# Side-chain swaps in a minibinder against an inhibitor I9 domain-containing protein

The target was an inhibitor I9 domain-containing protein from Eurotiomycetes.

Target sequence: MPLYNVTLKENASPEELTKAKDKAKSDGGEIKHEFTLIKGFTVEFPEDKVGVLQTNDHIHVEQDGEVKTQ

Starting minibinder sequence: SRRYATFAALFEDLADRYGMSPGARARNLAAARQADIEMGIVPDPERPGERPPSLSRRIRRRMVAQLYAMMVRAVGPSPEAEEIVRRAVAAQ

A model of the two together, with the target as the first chain:
Amino acid sequence: MPLYNVTLKENASPEELTKAKDKAKSDGGEIKHEFTLIKGFTVEFPEDKVGVLQTNDHIHVEQDGEVKTQ
Amino acid sequence: SRRYATFAALFEDLADRYGMSPGARARNLAAARQADIEMGIVPDPERPGERPPSLSRRIRRRMVAQLYAMMVRAVGPSPEAEEIVRRAVAAQ
Repeated sequence: MPLYNVTLKENASPEELTKAKDKAKSDGGEIKHEFTLIKGFTVEFPEDKVGVLQTNDHIHVEQDGEVKTQ
Repeated sequence: SRRYATFAALFEDLADRYGMSPGARARNLAAARQADIEMGIVPDPERPGERPPSLSRRIRRRMVAQLYAMMVRAVGPSPEAEEIVRRAVAAQ
């Protein structure tokens, strides 16, 4: 399963990050790390479900280490 | 002309040169070490063998901005300290 870096948008409330983390877990994701300096986390997540995660308008979702950067 | 291999090395140098209270030193170094791990500069000692995160420029900039704000808070507003941080960011 690929890794995704999820960050809270600057104007979004902290509760929206908690909701996004809980949703990612319920959709089969595994939280690998929670960032300490910014509001965000890294999650190992099913690639075929990433579109569901991306429908959340309060977060940015980026694939960690695109295939070509390996 | 100083180049820092890690944010922890940068924070140690600033703490030594500008003086931090022991509590501020501990907090800033802990945050800098964590940032080194999160940005993939050093391996995570609790997760040996795991690939470090490959963060985008956008995320790296946000993390560096928070480190910078924390650093300025700890040493006070100083053009010299700000320049040191700016150079460290540019070397990333």

All structures and effects described here were computed by a predictive model, and none was confirmed by experiment.

## S56N/R58K

The mutant S56N/R58K was predicted to bind far worse than the starting design, which remained the parent sequence. In the binder, loop residue Ser56 had hydrogen-bonded to target Glu62. Nearby in helix 3, Arg58 had formed a salt bridge with the same glutamate, hydrogen-bonded to target Thr7 and rested against target His60. The mutant could not be placed reliably on the target. Lysine keeps the positive charge but lacks arginine's broad, flat guanidinium group, which may have mattered, although the asparagine could also have been responsible.

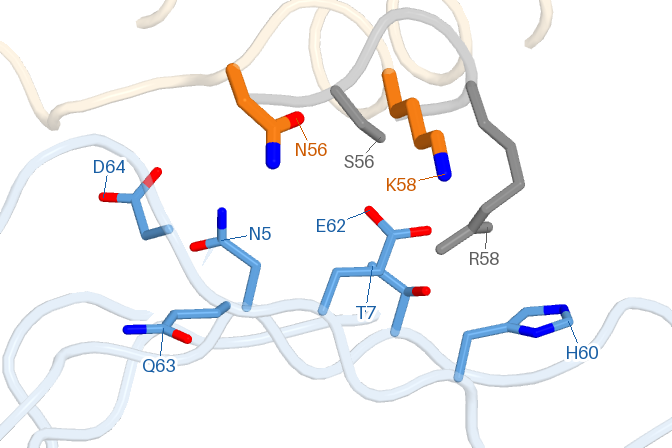
The S56N/R58K swaps near target Thr7, His60 and Glu62, with old side chains in gray, new ones in orange and target residues in blue. In every panel, a dashed line is a polar contact in that particular model; only those that persist from model to model count as bonds in the text.

## N28V/Q34R

With N28V/Q34R, both in helix 2, predicted binding was about the same, and the swaps were not kept. Binder position 28 made no lasting contact as either residue, while Arg34 lay against target Thr36 as Gln34 had. The longer, charged side chain found no additional partner.

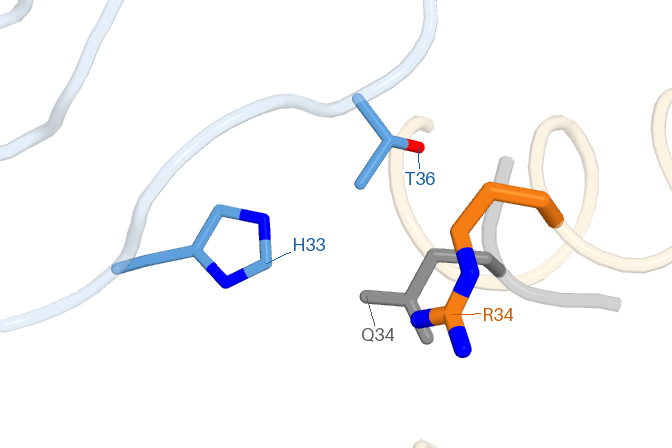
The Q34R swap beside target His33 and Thr36.

## A9S/A24D/Q34A/S54A

The mutant A9S/A24D/Q34A/S54A was a better predicted binder and became the parent sequence. Binder positions 9 and 24, in helices 1 and 2, did not engage the target. Ala34 still touched target Thr36, suggesting that a methyl group sufficed there. In the binder loop, Ala54 kept the backbone-to-backbone hydrogen bond with target Gly65, though it lost the packing and backbone hydrogen bond that Ser54 had made with target Asp64. These contacts did not explain the gain, and no single swap could be credited.

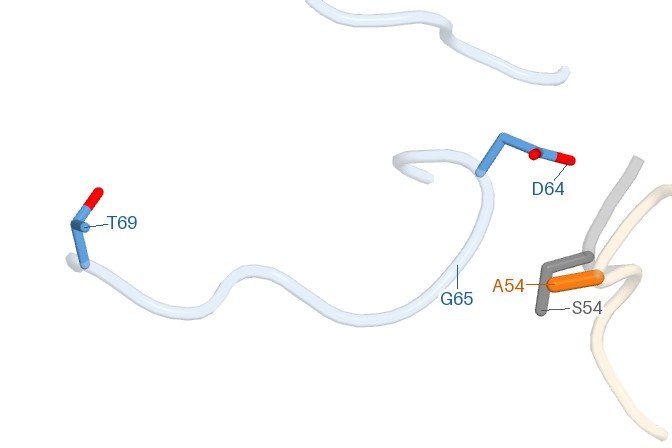
The S54A swap near target Asp64, Gly65 and Thr69.

## A31I/L55K/S56A/I59L

Together, A31I/L55K/S56A/I59L were expected to reduce affinity sharply and were dropped. In the parent sequence, Ala31 had grazed target Leu37, Leu55 had leaned on target Phe35, Ser56 had bonded to target Glu62, and Ile59 had covered target Thr7. No dependable arrangement emerged for the mutant. Placing a charged lysine where leucine had met an aromatic ring was one plausible cost, and removing the serine hydroxyl was another.

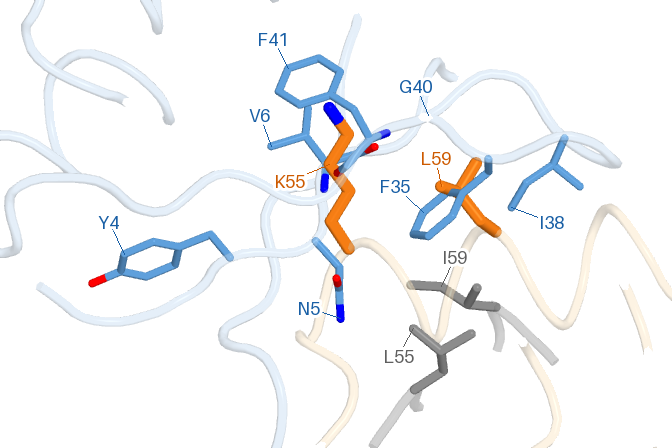
The L55K/I59L swaps laid onto the parent's pose, near target Asn5, Phe35 and Ile38.

## A69L/V89I

The predicted effect of A69L/V89I was roughly neutral, so the parent sequence stood. Neither binder position, in helices 3 and 4 respectively, held a contact with the target before or after. Binder Met63 lost its contact with target Leu37, apparently at little cost.

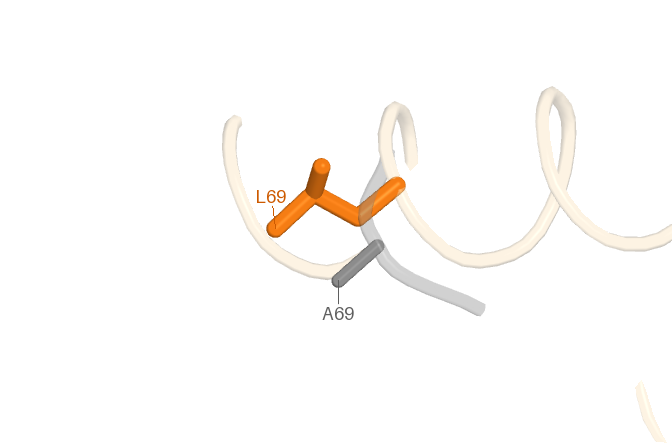
The A69L swap, with no target residue close enough to be drawn.

## R3L/R58E/L67V/Q92L

The mutant R3L/R58E/L67V/Q92L was a poorer predicted binder and was set aside. Positions 3 and 92, near the binder's ends, stayed out of the interface, and Val67 in helix 3 preserved the contact of Leu67 with target Leu37. Binder Glu58, however, retained none of the arginine's interactions with target Thr7, His60 and Glu62. An acid in place of the partner of another acid was the likeliest cause, and a new contact between binder Ala35 and target Leu37 did not make up the loss.

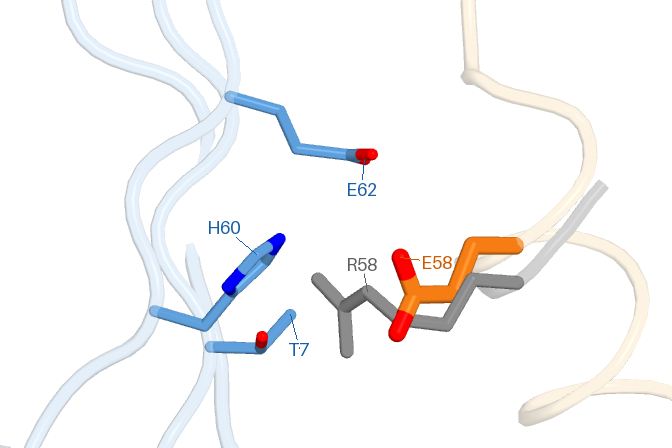
The R58E swap near target Thr7, His60 and Glu62.

## A54L/S56K/I59N/M63Y

The swaps A54L/S56K/I59N/M63Y were expected to hurt greatly and were not retained. Binder Ala54 and Ser56 had hydrogen-bonded to target Gly65 and Glu62, respectively. In helix 3, Ile59 had met target Thr7, and Met63 had nestled against target Phe35, Leu37 and Ile38. The mutant's placement was too uncertain to assign contacts. A rigid tyrosine may have fitted this nonpolar patch less well than flexible methionine, but any of the swaps could have contributed.

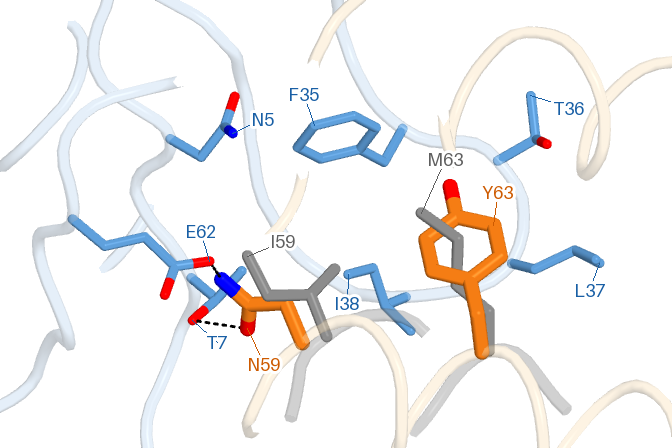
The I59N/M63Y swaps near target Thr7, Phe35, Leu37 and Ile38.

## R58L/R62Y

For R58L/R62Y, the predicted effect was strongly negative, and the parent sequence was unchanged. Binder Arg58 had engaged target Thr7, His60 and Glu62. One helical turn along, Arg62 had hydrogen-bonded to target Thr7 and the backbone of target Leu8, and paired with target Glu10. The model found no convincing complex for the mutant. Leucine and tyrosine cannot form salt bridges, so they probably suited this polar, acidic surface poorly.

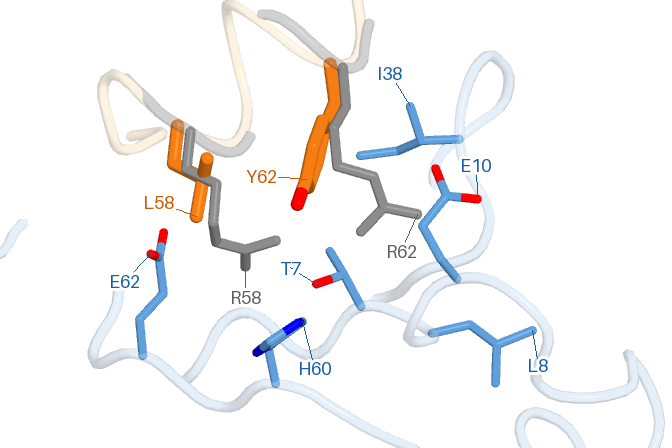
The R58L/R62Y swaps near target Thr7, Leu8, Glu10, His60 and Glu62.

## S21P/A65S/M71F/A88L

Together, S21P/A65S/M71F/A88L were expected to enhance affinity, and this mutant became the parent sequence. None of these binder positions, spread over a loop and helices 3 and 4, made a persistent target contact. Elsewhere, target Leu37 gained binder Ala31 as a partner and lost binder Met63. A stiffer loop or altered packing between helices might have adjusted the binding face, but the contacts alone did not establish a cause.

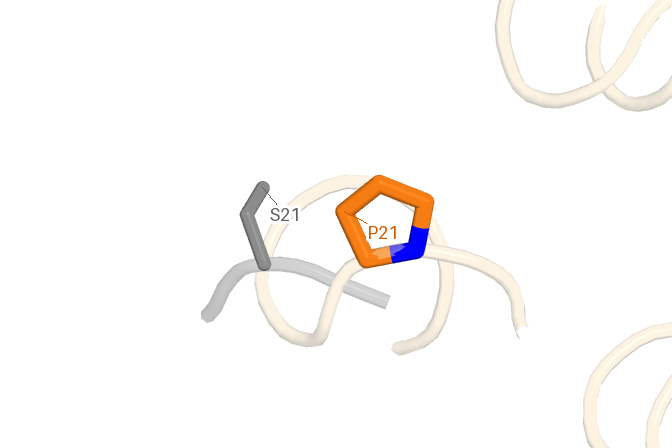
The S21P swap, with no target residue near enough to be shown.

## R58N/M63L

The mutant R58N/M63L was predicted to bind much worse and was discarded. Binder Asn58, shorter than arginine and uncharged, no longer engaged target Thr7, His60 or Glu62. Binder Leu63 still touched target Ile38 but traded target Phe35 for Leu37, and binder Ala34 parted from target Thr36. Because position 63 kept nonpolar partners, the loss at position 58 seemed the larger problem, although the swaps were not tested separately.

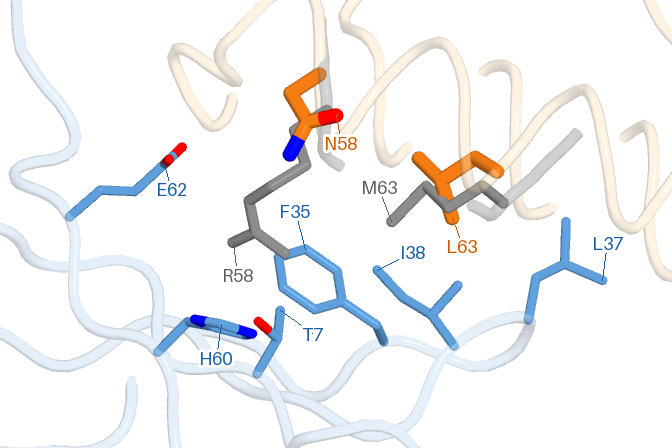
The R58N/M63L swaps near target Thr7, Phe35, Leu37, Ile38 and Glu62.

## E38T/P53Y/A54Y/R58H

The swaps E38T/P53Y/A54Y/R58H gave a far poorer predicted binder and were not carried forward. In helix 2, binder Glu38 had hydrogen-bonded to target His33 and Thr36 and lain against target His33 and Phe35. Thr38 kept only the His33 bond and the Phe35 contact. Binder His58 merely brushed target His60, and binder Ala34 lost target Thr36.

The binder loop did gain contacts. Tyr53 spread over target Leu3, His33, Thr42 and Asp64, whereas proline had only skimmed Asp64, and Tyr54 added a backbone hydrogen bond to target Asn5. The added packing apparently could not replace the polar interactions lost at positions 38 and 58.

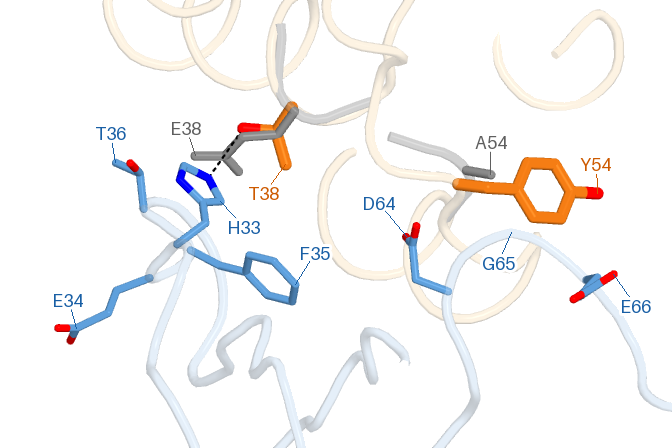
The E38T/A54Y swaps near target His33, Phe35, Thr36, Asp64 and Gly65.

## E38Q/R58T

The pair E38Q/R58T was expected to reduce affinity greatly, leaving the parent sequence in place. Binder Gln38 kept a hydrogen bond to target Thr36 but lost that residue's backbone, along with target His33 and Phe35. Binder Thr58 had no stable partner. New contacts from binder Pro53 to target His33 and from binder Met63 to target Leu37 did not compensate. Glutamine nearly matches glutamate in size, so its sparser contacts suggested a role for the carboxylate itself, though the loss of Arg58 confounded the outcome.

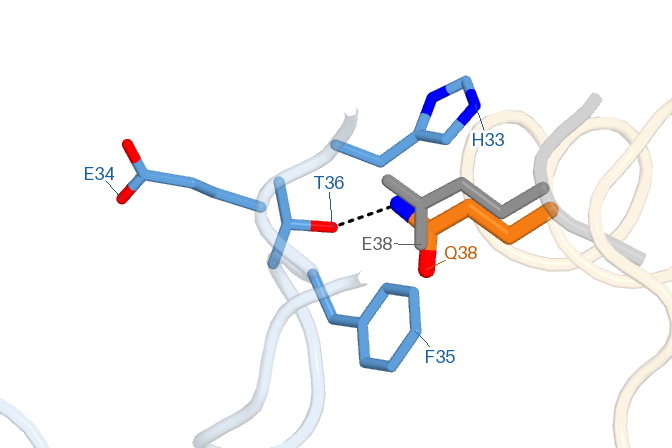
The E38Q swap beside target His33, Phe35 and Thr36.

## F7L/F11I

The predicted effect of F7L/F11I was positive, and both swaps entered the parent sequence. These helix 1 positions had no sustained contact with the target as either aromatic or aliphatic residues. In helix 3, however, binder Gln66 gained a contact with target Ile38. Smaller hydrophobic side chains may have let the helices settle differently, an indirect effect that could not be assigned to either swap alone.

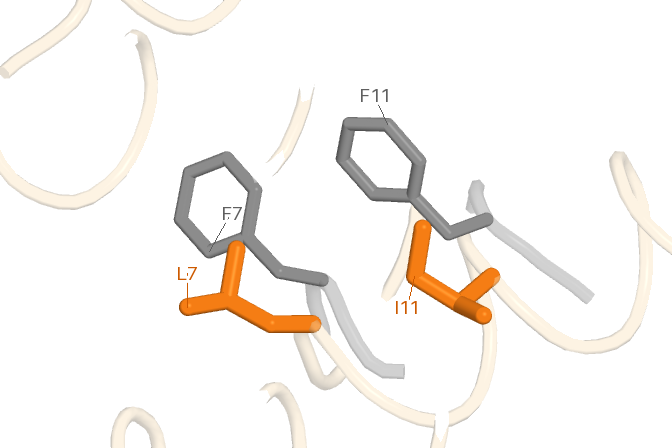
The F7L/F11I swaps, with no target residue within drawing distance.

## A5E/S9A/S65A/V89I

The mutant A5E/S9A/S65A/V89I was predicted to bind about as well as the parent sequence, which was retained. None of these binder positions engaged the target before or after. Since S9A and S65A undid earlier swaps, those serines were probably not essential to the earlier gains.

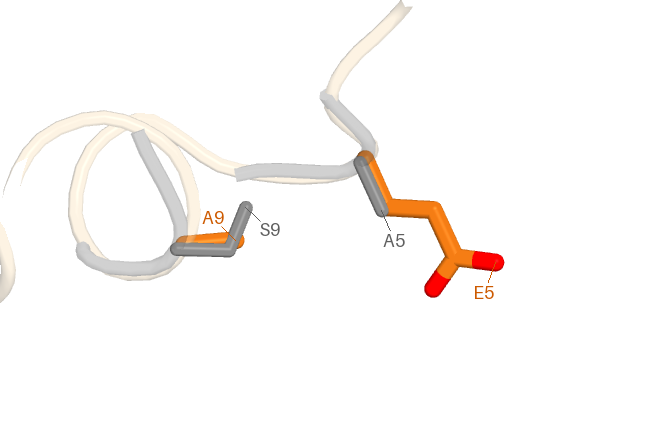
The A5E/S9A swaps, with no target residue close enough to appear.

## E38N/R47A

The pair E38N/R47A was expected to hurt severely and was not adopted. Binder Asn38 still touched target Phe35 but made no hydrogen bond to target His33 or Thr36, plausibly because it lacked glutamate's reach and charge. In the binder loop, Ala47 lost the arginine's hydrogen bond to the backbone of target Lys32. Packing shifted too, with binder Ile59 leaving target Glu62 and binder Arg62 replacing Gln66 against target Ile38. Here a large loss occurred even though Arg58 was unchanged.

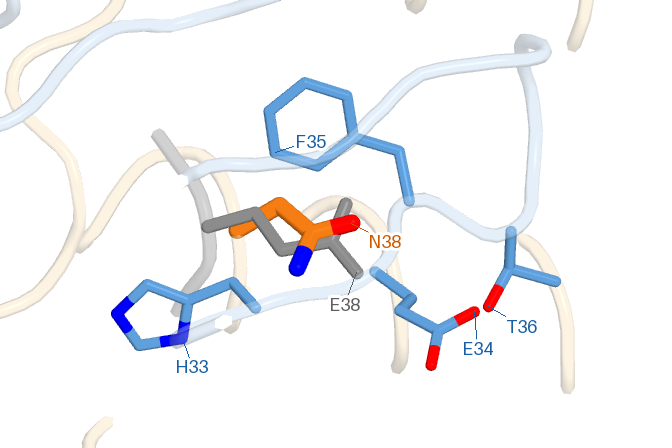
The E38N swap beside target His33, Phe35 and Thr36.

## S56L/L67N

With S56L/L67N, the design was predicted to bind far worse, and neither swap was kept. Binder Ser56 had hydrogen-bonded to target Glu62, and binder Leu67 had rested on target Leu37. The mutant had no well-defined position on the target. Each swap plausibly created a mismatch, one putting a hydrocarbon beside a carboxylate and the other a polar amide beside a hydrocarbon.

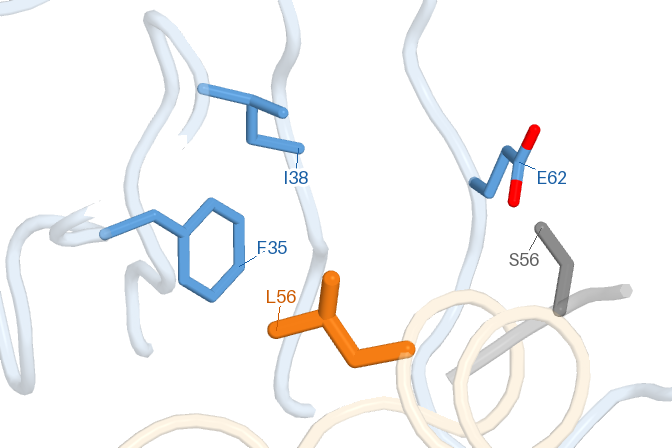
The S56L swap laid onto the parent's pose, near target Phe35, Ile38 and Glu62.

## R47W/P53M/A54T/S56R

The loop mutant R47W/P53M/A54T/S56R was a much poorer predicted binder and did not replace the parent sequence. Binder Arg47 had bonded to the backbone of target Lys32, Pro53 had lightly touched target Asp64, the Ala54 backbone had bonded to target Asp64 and Gly65, and Ser56 had bonded to target Glu62. No trustworthy complex was obtained. Bulkier side chains and the loss of proline's rigidity may have disturbed the loop's fit.

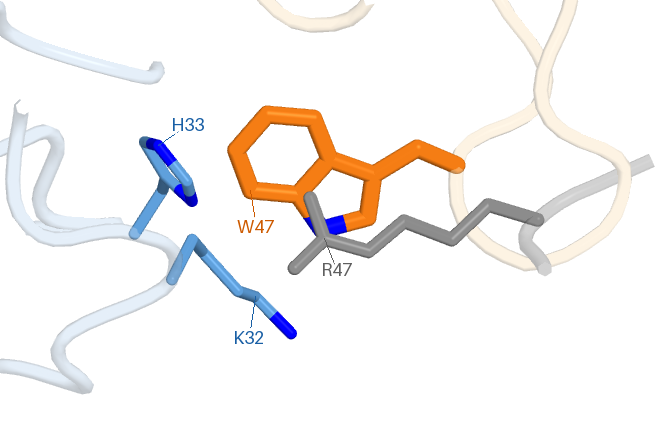
The R47W swap laid onto the parent's pose, near target Lys32 and His33.

## The final design and what the predictions favored

The best design carried F7L/A9S/F11I/S21P/A24D/Q34A/S54A/A65S/M71F/A88L. It was predicted to bind far better than the starting design, with a confidently modelled interface.

Final sequence: SRRYATLASLIEDLADRYGMPPGDRARNLAAARAADIEMGIVPDPERPGERPPALSRRIRRRMVSQLYAMFVRAVGPSPEAEEIVRRLVAAQ

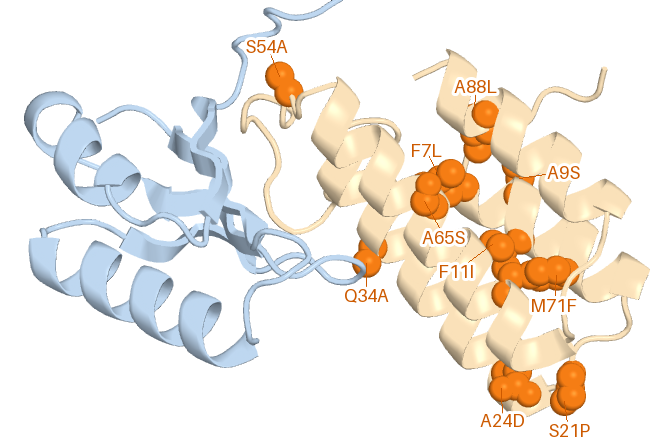
The whole final complex, with the target in pale blue, the binder in pale orange and side chains that differ from the start as orange spheres.

The predictions favored a binder with polar anchors beside a nonpolar patch. Glutamate at binder position 38 supplied hydrogen bonds to target His33 and Thr36. Arginine at 58 joined target Thr7, His60 and Glu62, supported by a small hydroxyl side chain at 56, while arginines at 47 and 62 reached the target backbone. Nonpolar binder residues Ala31, Leu55, Met63 and Leu67, together with Gln66, covered target Phe35, Leu37 and Ile38, and binder Ile59 lay against target Thr7 and Glu62. Alanine sufficed at binder positions 34 and 54, the latter bonding through its backbone.

Every mutant that replaced binder Glu38, Ser56 or Arg58 was predicted to bind worse, even with chemically similar residues, although each carried other swaps as well. Mutants with charged or polar residues at binder positions 55, 59 or 67 also fared poorly. The predictions therefore favored preserving the anchors, keeping the patch nonpolar and avoiding bulk at positions 54 and 56, while seeking gains at positions outside the direct interface.